Antibody design against a putative metallo-hydrolase from Eubacteriales

The site on this putative metallo-hydrolase from Eubacteriales is made mostly of loops, in which aromatic and aliphatic side chains lie among acidic groups and exposed backbone. A binder has to cover the greasy parts while giving the polar ones something in return for the water they lose. The binder here is an antibody Fv, with each chain numbered sequentially as shown. All structures and changes in binding are computed, and none has been checked by experiment.

Target sequence, possibly a single domain of the protein: MIIKTITGGIFDSISYLICEGDKAAVIDLGVKSEKILAAAAEMKVSIEKIIMTHGHIDHIVELDHILEKTNAKAYIHVDDEPALTDAKLNVSAFTFSHQTINSRCELLRDGSVLKVGSLELKVIHTPGHSPGSICILAGSSLFSGDTLFCNGYGTVELPNGDFEEIYRSITDILFNLPEDTTVYPGHGSSTSIEQEKRTNPIRHAVEW

Starting heavy (VH) and light (VL) chains: VH: QVQLQQSGTELKKPGASVKISCKATGYTYTTYSMEWIKQRPGHGLEWIGEIRHWSGKINYNENFKGKATFTANTSSNTVYMQLSSLTSEDSAVYYCARGLFFNPLDYWGQGTLVTVSA VL: DIVMTQSQKFMSTSVGDRVSVTCKASQNIGNALAWYQEKPGQSPKTLIYSASNRASGVPDRFTGSASGTDFTLTITNVQSEDLAEYFCQQKSEDTSTFGGGTKLEIK

Structure prediction before any mutation:
Amino acid sequence: MIIKTITGGIFDSISYLICEGDKAAVIDLGVKSEKILAAAAEMKVSIEKIIMTHGHIDHIVELDHILEKTNAKAYIHVDDEPALTDAKLNVSAFTFSHQTINSRCELLRDGSVLKVGSLELKVIHTPGHSPGSICILAGSSLFSGDTLFCNGYGTVELPNGDFEEIYRSITDILFNLPEDTTVYPGHGSSTSIEQEKRTNPIRHAVEW
Amino acid sequence: QVQLQQSGTELKKPGASVKISCKATGYTYTTYSMEWIKQRPGHGLEWIGEIRHWSGKINYNENFKGKATFTANTSSNTVYMQLSSLTSEDSAVYYCARGLFFNPLDYWGQGTLVTVSA
Amino acid sequence: DIVMTQSQKFMSTSVGDRVSVTCKASQNIGNALAWYQEKPGQSPKTLIYSASNRASGVPDRFTGSASGTDFTLTITNVQSEDLAEYFCQQKSEDTSTFGGGTKLEIK
Repeated sequence: MIIKTITGGIFDSISYLICEGDKAAVIDLGVKSEKILAAAAEMKVSIEKIIMTHGHIDHIVELDHILEKTNAKAYIHVDDEPALTDAKLNVSAFTFSHQTINSRCELLRDGSVLKVGSLELKVIHTPGHSPGSICILAGSSLFSGDTLFCNGYGTVELPNGDFEEIYRSITDILFNLPEDTTVYPGHGSSTSIEQEKRTNPIRHAVEW
Repeated sequence: QVQLQQSGTELKKPGASVKISCKATGYTYTTYSMEWIKQRPGHGLEWIGEIRHWSGKINYNENFKGKATFTANTSSNTVYMQLSSLTSEDSAVYYCARGLFFNPLDYWGQGTLVTVSA
Repeated sequence: DIVMTQSQKFMSTSVGDRVSVTCKASQNIGNALAWYQEKPGQSPKTLIYSASNRASGVPDRFTGSASGTDFTLTITNVQSEDLAEYFCQQKSEDTSTFGGGTKLEIK
């Protein structure tokens, strides 16, 4: 498994290309489709699956465009599917561009498993930043979207955010993963479960 | 509960520099941006720039590149703005304000008066 | 760069009146516009975000609206405490600009 980090998405979002043999999955679509397609061509992989960690515009914006250019299937958690067609839920209504997604997605749930070649991608439902926020576990690598960041966690002040949910998602679910798990967030630097258990401000957020 | 506490009034001579602090309390500082705004008498508000704590990206207004420099101390939840090569046109009240992506600036500091005179 | 123009620098009104403060964007900014109130001796306060949404605690006599690149802050039943300077602000992805401000005086 080779992971390509593709930066420069809207609001500094990150897309990931996960390569296994000649096949790949893409995690999140805030980066221009041309950069993602160029990375896939460089790696000589075909994109089979596109997985959105949640339904905010900076992680879904390029979906229609990239699906025109690939034969991939797109996936989102069932609880964030409404955001695809609701500009308030995907927060684009509050930006300078009101946007919705026309493409259909396959719906994920907690424990869903997707395959890319021989690689298994396990879906972990981690609500709080949004109702349908997920993390994707691939071997010892966790793609955390906007749930867990290096030294931070996703805001809950956007529509349908919930602090109690993100707190439980991080402390009761993610912190119980193996400590050597590498975390690839939707924004900012990579980290590990060990590091965030020791340093993450979520540990003290209830005391504020 | 959210508070942005700025450092106090500064009196400076032309050519000096000044560093203004903004300490954030009452929220998880690293999940938002901190933005800086200039207000001179007889002029409106000018956006100086922002630091995005979720990514570490810094954006400056083109008119303030080379004038303003942002830094942060995450252990103390404090951001700083340094203004260099001060002139009388830098005499203003400077605000820090909390932001996210698309606006609004929902909490503002109390302002820091900087006066530059010979 | 996006220029935000508040063509009326000063406005005068009376208690109970209806007044509209205008702001024009030099290009399409969608709904990415906020309105701020700055009373004498106080820090600015957010009134309106995303062109038409009132911030928490803002009286319903403050209304934001948009038509294309023209944005309006309307104050109905003006009160004496509305004596302030009013600013619009846009925020694009990487930059932000304020309008020049409109001082509202109460006769």

Each mutant is built on and compared with the reference, meaning the most favorable design at that point. The starting Fv is the first reference.

Mutant 1. Light A32M is predicted to diminish binding sharply. In the reference, this CDR-L1 alanine rests against target T95 and F96, whereas the mutant cannot be placed reliably on the target. Methionine suits nonpolar surroundings but is much longer, so it probably needs more room than this spot offers. Alanine stays for now.

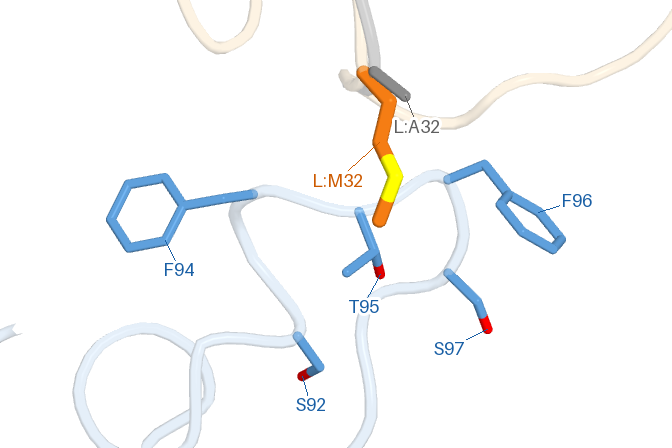
Light A32M is overlaid on the reference pose near target F94, T95 and F96, with the old side chain gray, the new one orange and target residues blue. Each close-up shows one of several predicted models, with close polar atoms joined by dashes; the discussion ignores those that don't recur across predictions.

Mutant 2. Light E93I leaves predicted binding about the same. The CDR-L3 glutamate lies against target I10 and F11 and forms a hydrogen bond with the F11 backbone. Isoleucine keeps only the side-chain contact with F11. A more hydrophobic surface beside the ring may make up for what is lost, but there is no net benefit, and E93 is retained.

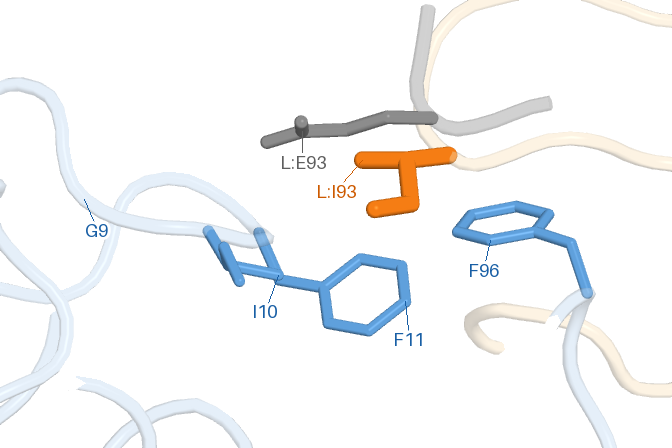
Light E93I is shown with target I10, F11 and F96.

Mutant 3. With heavy R52K, the Fv is far less likely to bind, by the model. The CDR-H2 arginine forms a salt bridge with target D12, and the lysine version yields no dependable complex. Since both residues are positive, charge alone seems insufficient. Arginine reaches farther, and its flat guanidinium group can engage a carboxylate in ways that a lysine amine cannot. R52 is kept.

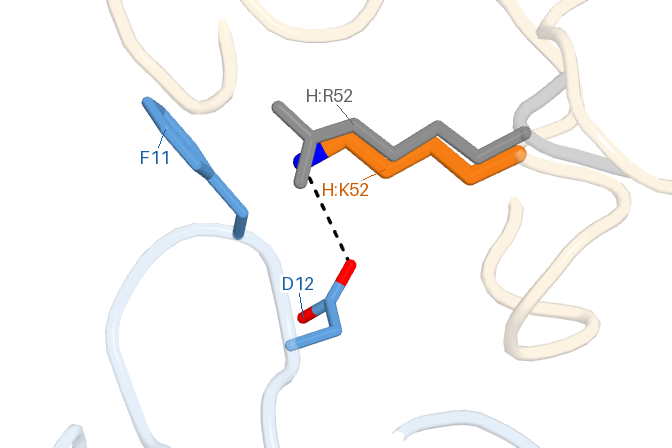
Heavy R52K is shown with target F11 and D12.

Mutant 4. A large drop in affinity is expected from light G30L. This CDR-L1 glycine makes a backbone-to-backbone hydrogen bond with target F96, and with leucine the binding mode becomes uncertain. Such a bond draws the main chains close together, so an added side chain may collide with the target or disfavor the loop shape that glycine allows. The reference is unchanged.

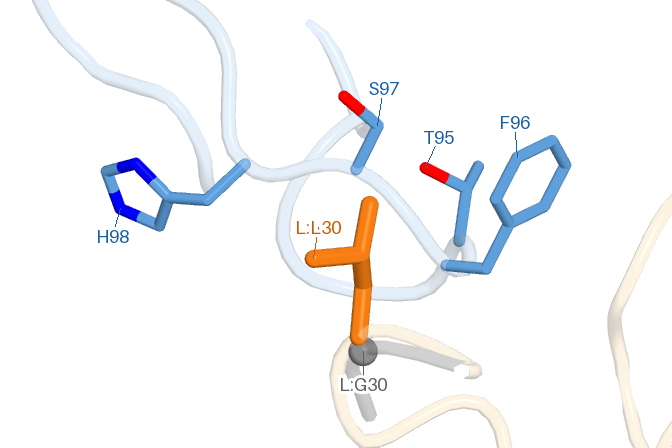
Light G30L is overlaid on the reference pose beside target T95, F96, S97 and H98.

Mutant 5. Heavy F101G is predicted to bind much more weakly. The CDR-H3 phenylalanine sits against target F11, and without it the model finds no convincing way to dock the Fv. Glycine removes the whole aromatic surface and also makes the loop more flexible, either of which could explain the loss. F101 remains.

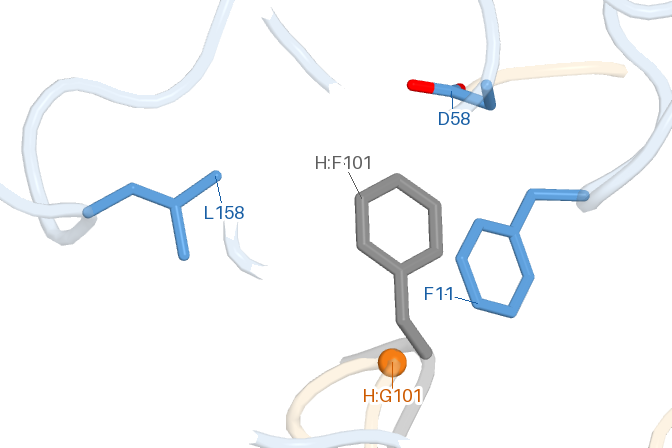
Heavy F101G is shown with target F11, D58 and L158.

Mutant 6. The modelled interaction gets weaker with heavy K57N. Lysine at this CDR-H2 position lies alongside target D12 and forms a salt bridge with it. Asparagine still touches D12 and offers a hydrogen bond, but it has no charge. The acid therefore appears to prefer a positive partner here, and the lysine is kept.

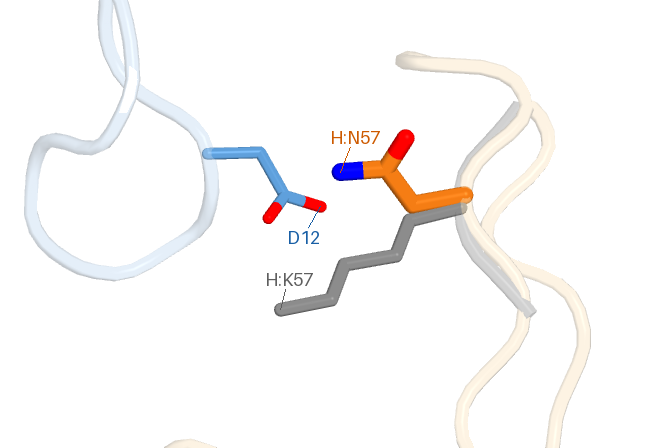
Heavy K57N is shown with target D12.

Mutant 7. Heavy T28P is predicted to boost binding. The CDR-H1 threonine hydrogen-bonds to target Y153 and touches both Y153 and P201. Proline gives up that bond and nestles against target Y153 and W208, while nearby heavy T31 gains a hydrogen bond to the Y153 backbone. Proline rings pair well with aromatic faces, and the stiffer loop may also help to position T31. This mutant becomes the reference.

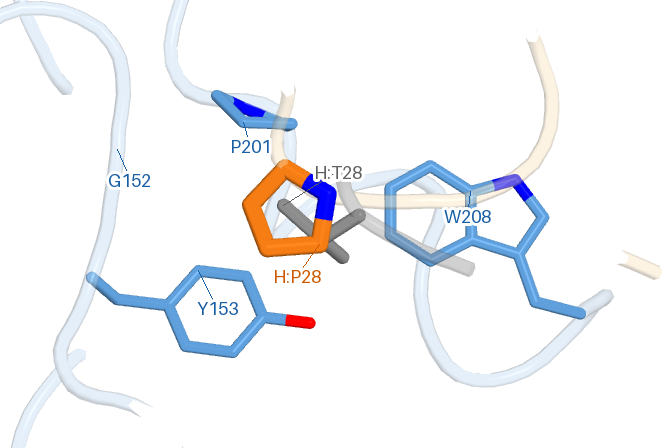
Heavy T28P is shown with target Y153, P201 and W208.

Mutant 8. Heavy G26L + light N31L is expected to reduce affinity. Heavy G26 only grazes target W208, and its replacement makes no lasting contact. Light N31 hydrogen-bonds to the backbone of target A93 and, through its own backbone, to that of T95, whereas leucine merely brushes these residues. Heavy Y32 also loses its hydrogen bond to target T155. The lost polar contacts are a plausible cause, although the effects of the two mutations cannot be separated. Neither is carried forward.

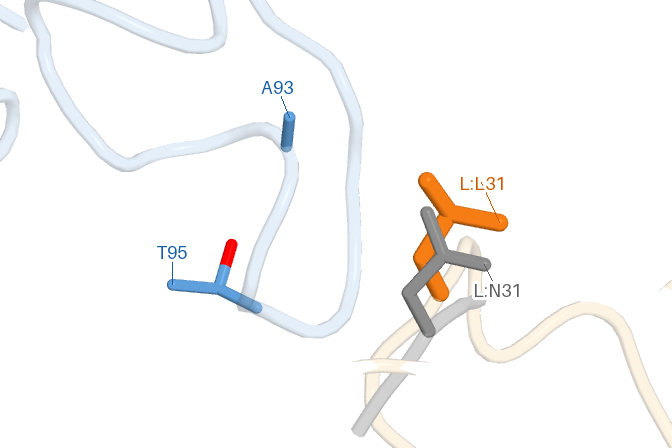
Light N31L is shown with target A93 and T95.

Mutant 9. Light S50E makes binding much less likely, by the model. The small CDR-L2 serine lies against target F94, and the glutamate mutant has no trustworthy placement. A larger, charged side chain probably fits poorly against this ring, where it would shed water without an evident positive partner. S50 stays.

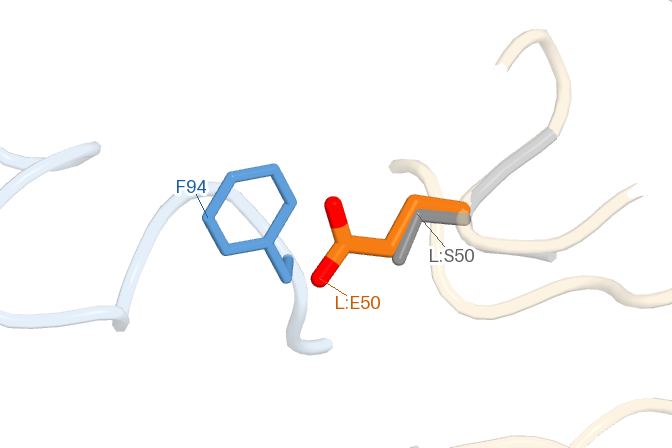
Light S50E is overlaid on the reference pose next to target F94.

Mutant 10. Heavy N103L + light A32V is predicted to bind more tightly. In CDR-H3, an asparagine that hardly reaches target L158 becomes a leucine that settles against it, a natural hydrophobic match. Light V32 keeps the alanine's contact with target T95, suggesting that this position accepts a compact branched residue even though methionine fares badly.

Elsewhere, heavy F101 gains contact with target D12. Heavy W54 loses its contact with target H187 and its hydrogen bond to the F11 backbone, and heavy S55 loses its hydrogen bond to D12. Neither mutation is tested alone, so the gain belongs to the pair, and both enter the reference.

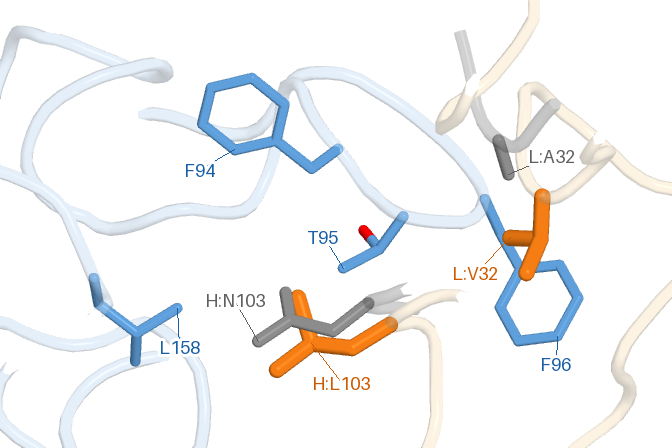
Heavy N103L and light A32V are shown with target F94, T95, F96 and L158.

Mutant 11. Heavy D106Q is expected to enhance affinity. The CDR-H3 aspartate places a negative charge close to target E157. Glutamine is neutral and makes only glancing contact with that residue, so the benefit probably comes from relieving repulsion. Heavy W54 also comes to rest against target D12. The reference now includes Q106.

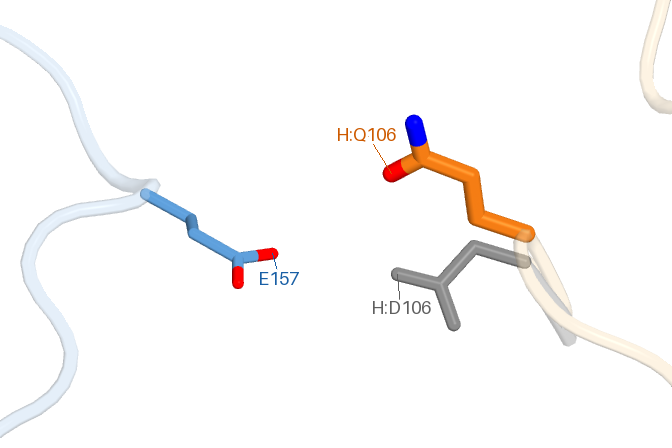
Heavy D106Q is shown with target E157.

Mutant 12. Predicted binding is essentially unchanged by heavy T30I. The CDR-H1 threonine touches target N151 and hydrogen-bonds to its backbone. Isoleucine preserves the contact but not the bond, and heavy W54 no longer leans on target D12. The contacts do not explain why these losses cost so little. With nothing gained, T30 is retained.

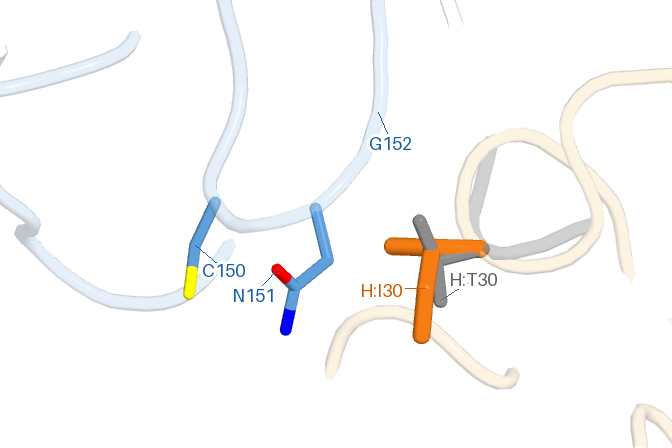
Heavy T30I is shown with target C150, N151 and G152.

Mutant 13. With heavy G26V + light Y49H, the modelled interaction gets much weaker. Heavy V26 skims target W208 just as glycine does. Light Y49, a framework residue, has no persistent target contact, and histidine only just reaches target F94.

The larger changes occur elsewhere. Heavy R52 and W54 lose their close fit against target D12, and W54 trades its hydrogen bond to D12 for one to the target F11 backbone. New contacts of heavy P28 with target P201 and heavy Y32 with target E157 apparently do not compensate. A shift of the whole interface may be responsible, but it cannot be assigned to either mutation. Both are dropped.

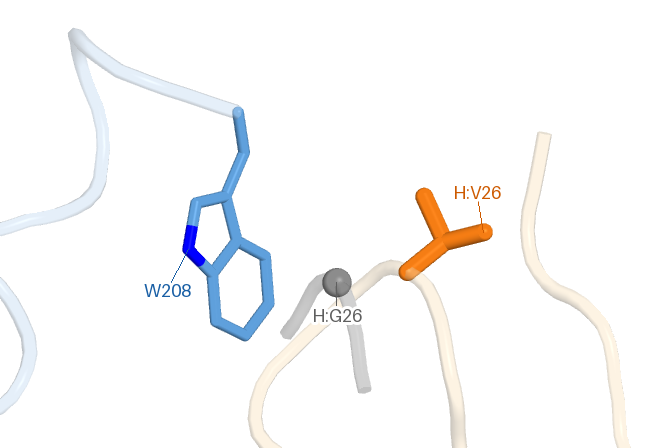
Heavy G26V is shown with target W208.

Mutant 14. Heavy T31I is predicted to diminish binding. The CDR-H1 threonine hydrogen-bonds to the backbone of target Y153 and touches T155. Isoleucine spreads over target F149, G154 and T155 but has no hydroxyl for that bond. Heavy W54 moves from target G188 toward F11 and H187, exchanging its hydrogen bond to D12 for one to the F11 backbone, and heavy R52 sits less snugly against D12. The added nonpolar contact seems not to repay these changes, so T31 stays.

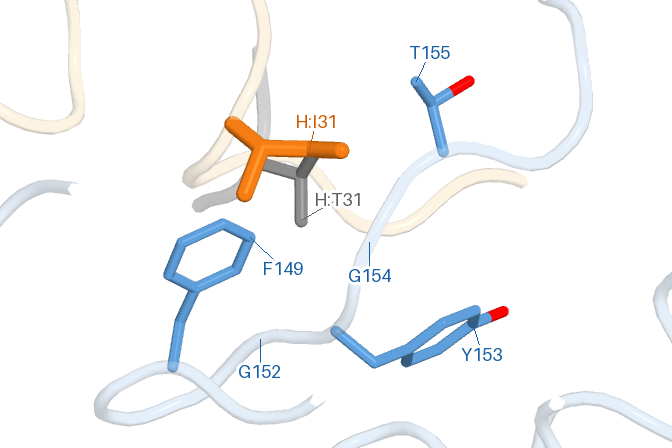
Heavy T31I is shown with target F149, Y153, G154 and T155.

The best design overall is mutant 11, which carries heavy T28P + N103L + D106Q and light A32V. It is predicted to bind far more tightly than the starting Fv, and its interface is modelled with confidence.

Final heavy and light chains: VH: QVQLQQSGTELKKPGASVKISCKATGYPYTTYSMEWIKQRPGHGLEWIGEIRHWSGKINYNENFKGKATFTANTSSNTVYMQLSSLTSEDSAVYYCARGLFFLPLQYWGQGTLVTVSA VL: DIVMTQSQKFMSTSVGDRVSVTCKASQNIGNVLAWYQEKPGQSPKTLIYSASNRASGVPDRFTGSASGTDFTLTITNVQSEDLAEYFCQQKSEDTSTFGGGTKLEIK

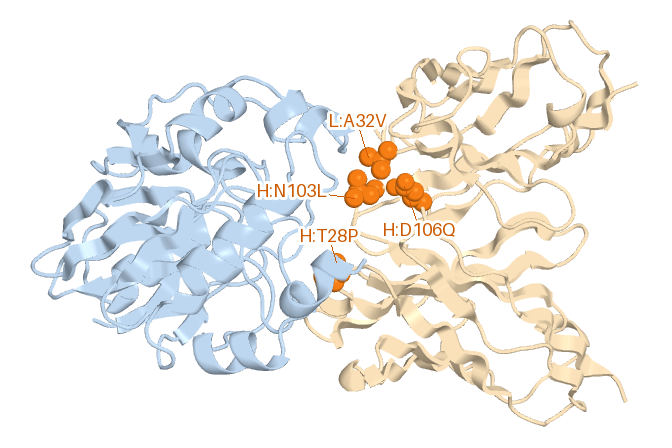
The final complex is shown with the target pale blue, the binder pale orange and the side chains that differ from the start as orange spheres.

The predictions favor a binder that answers each acidic residue of this target with positive charge. Target D12 is served by arginine at heavy 52, with tryptophan at heavy 54 alongside. Lysine is preferred to asparagine at heavy 57, although it is not among the final model's main contacts. Target E157 takes a salt bridge from heavy R98 and a hydrogen bond from heavy Y32, and it favors a neutral residue at heavy 106.

The nonpolar surface is covered largely by CDR-H3, with heavy F101 on target F11, heavy F102 across target F11, V91, F94 and T95, and heavy L103 on target L158. In CDR-H1, the predictions favor proline at heavy 28 against target Y153 and W208, and threonine at heavy 31 for the Y153 backbone. On the light chain, they favor small or compact residues near target F94 to F96: glycine at 30, valine or alanine at 32 and serine at 50.

The changes to avoid, by the model, are long side chains in that light-chain region, acidic groups beside target E157 or F94, and loss of the arginine at heavy 52 or the ring at heavy 101. Replacing a polar residue that bonds to the target backbone with a hydrophobic one brings no predicted gain in any mutant here.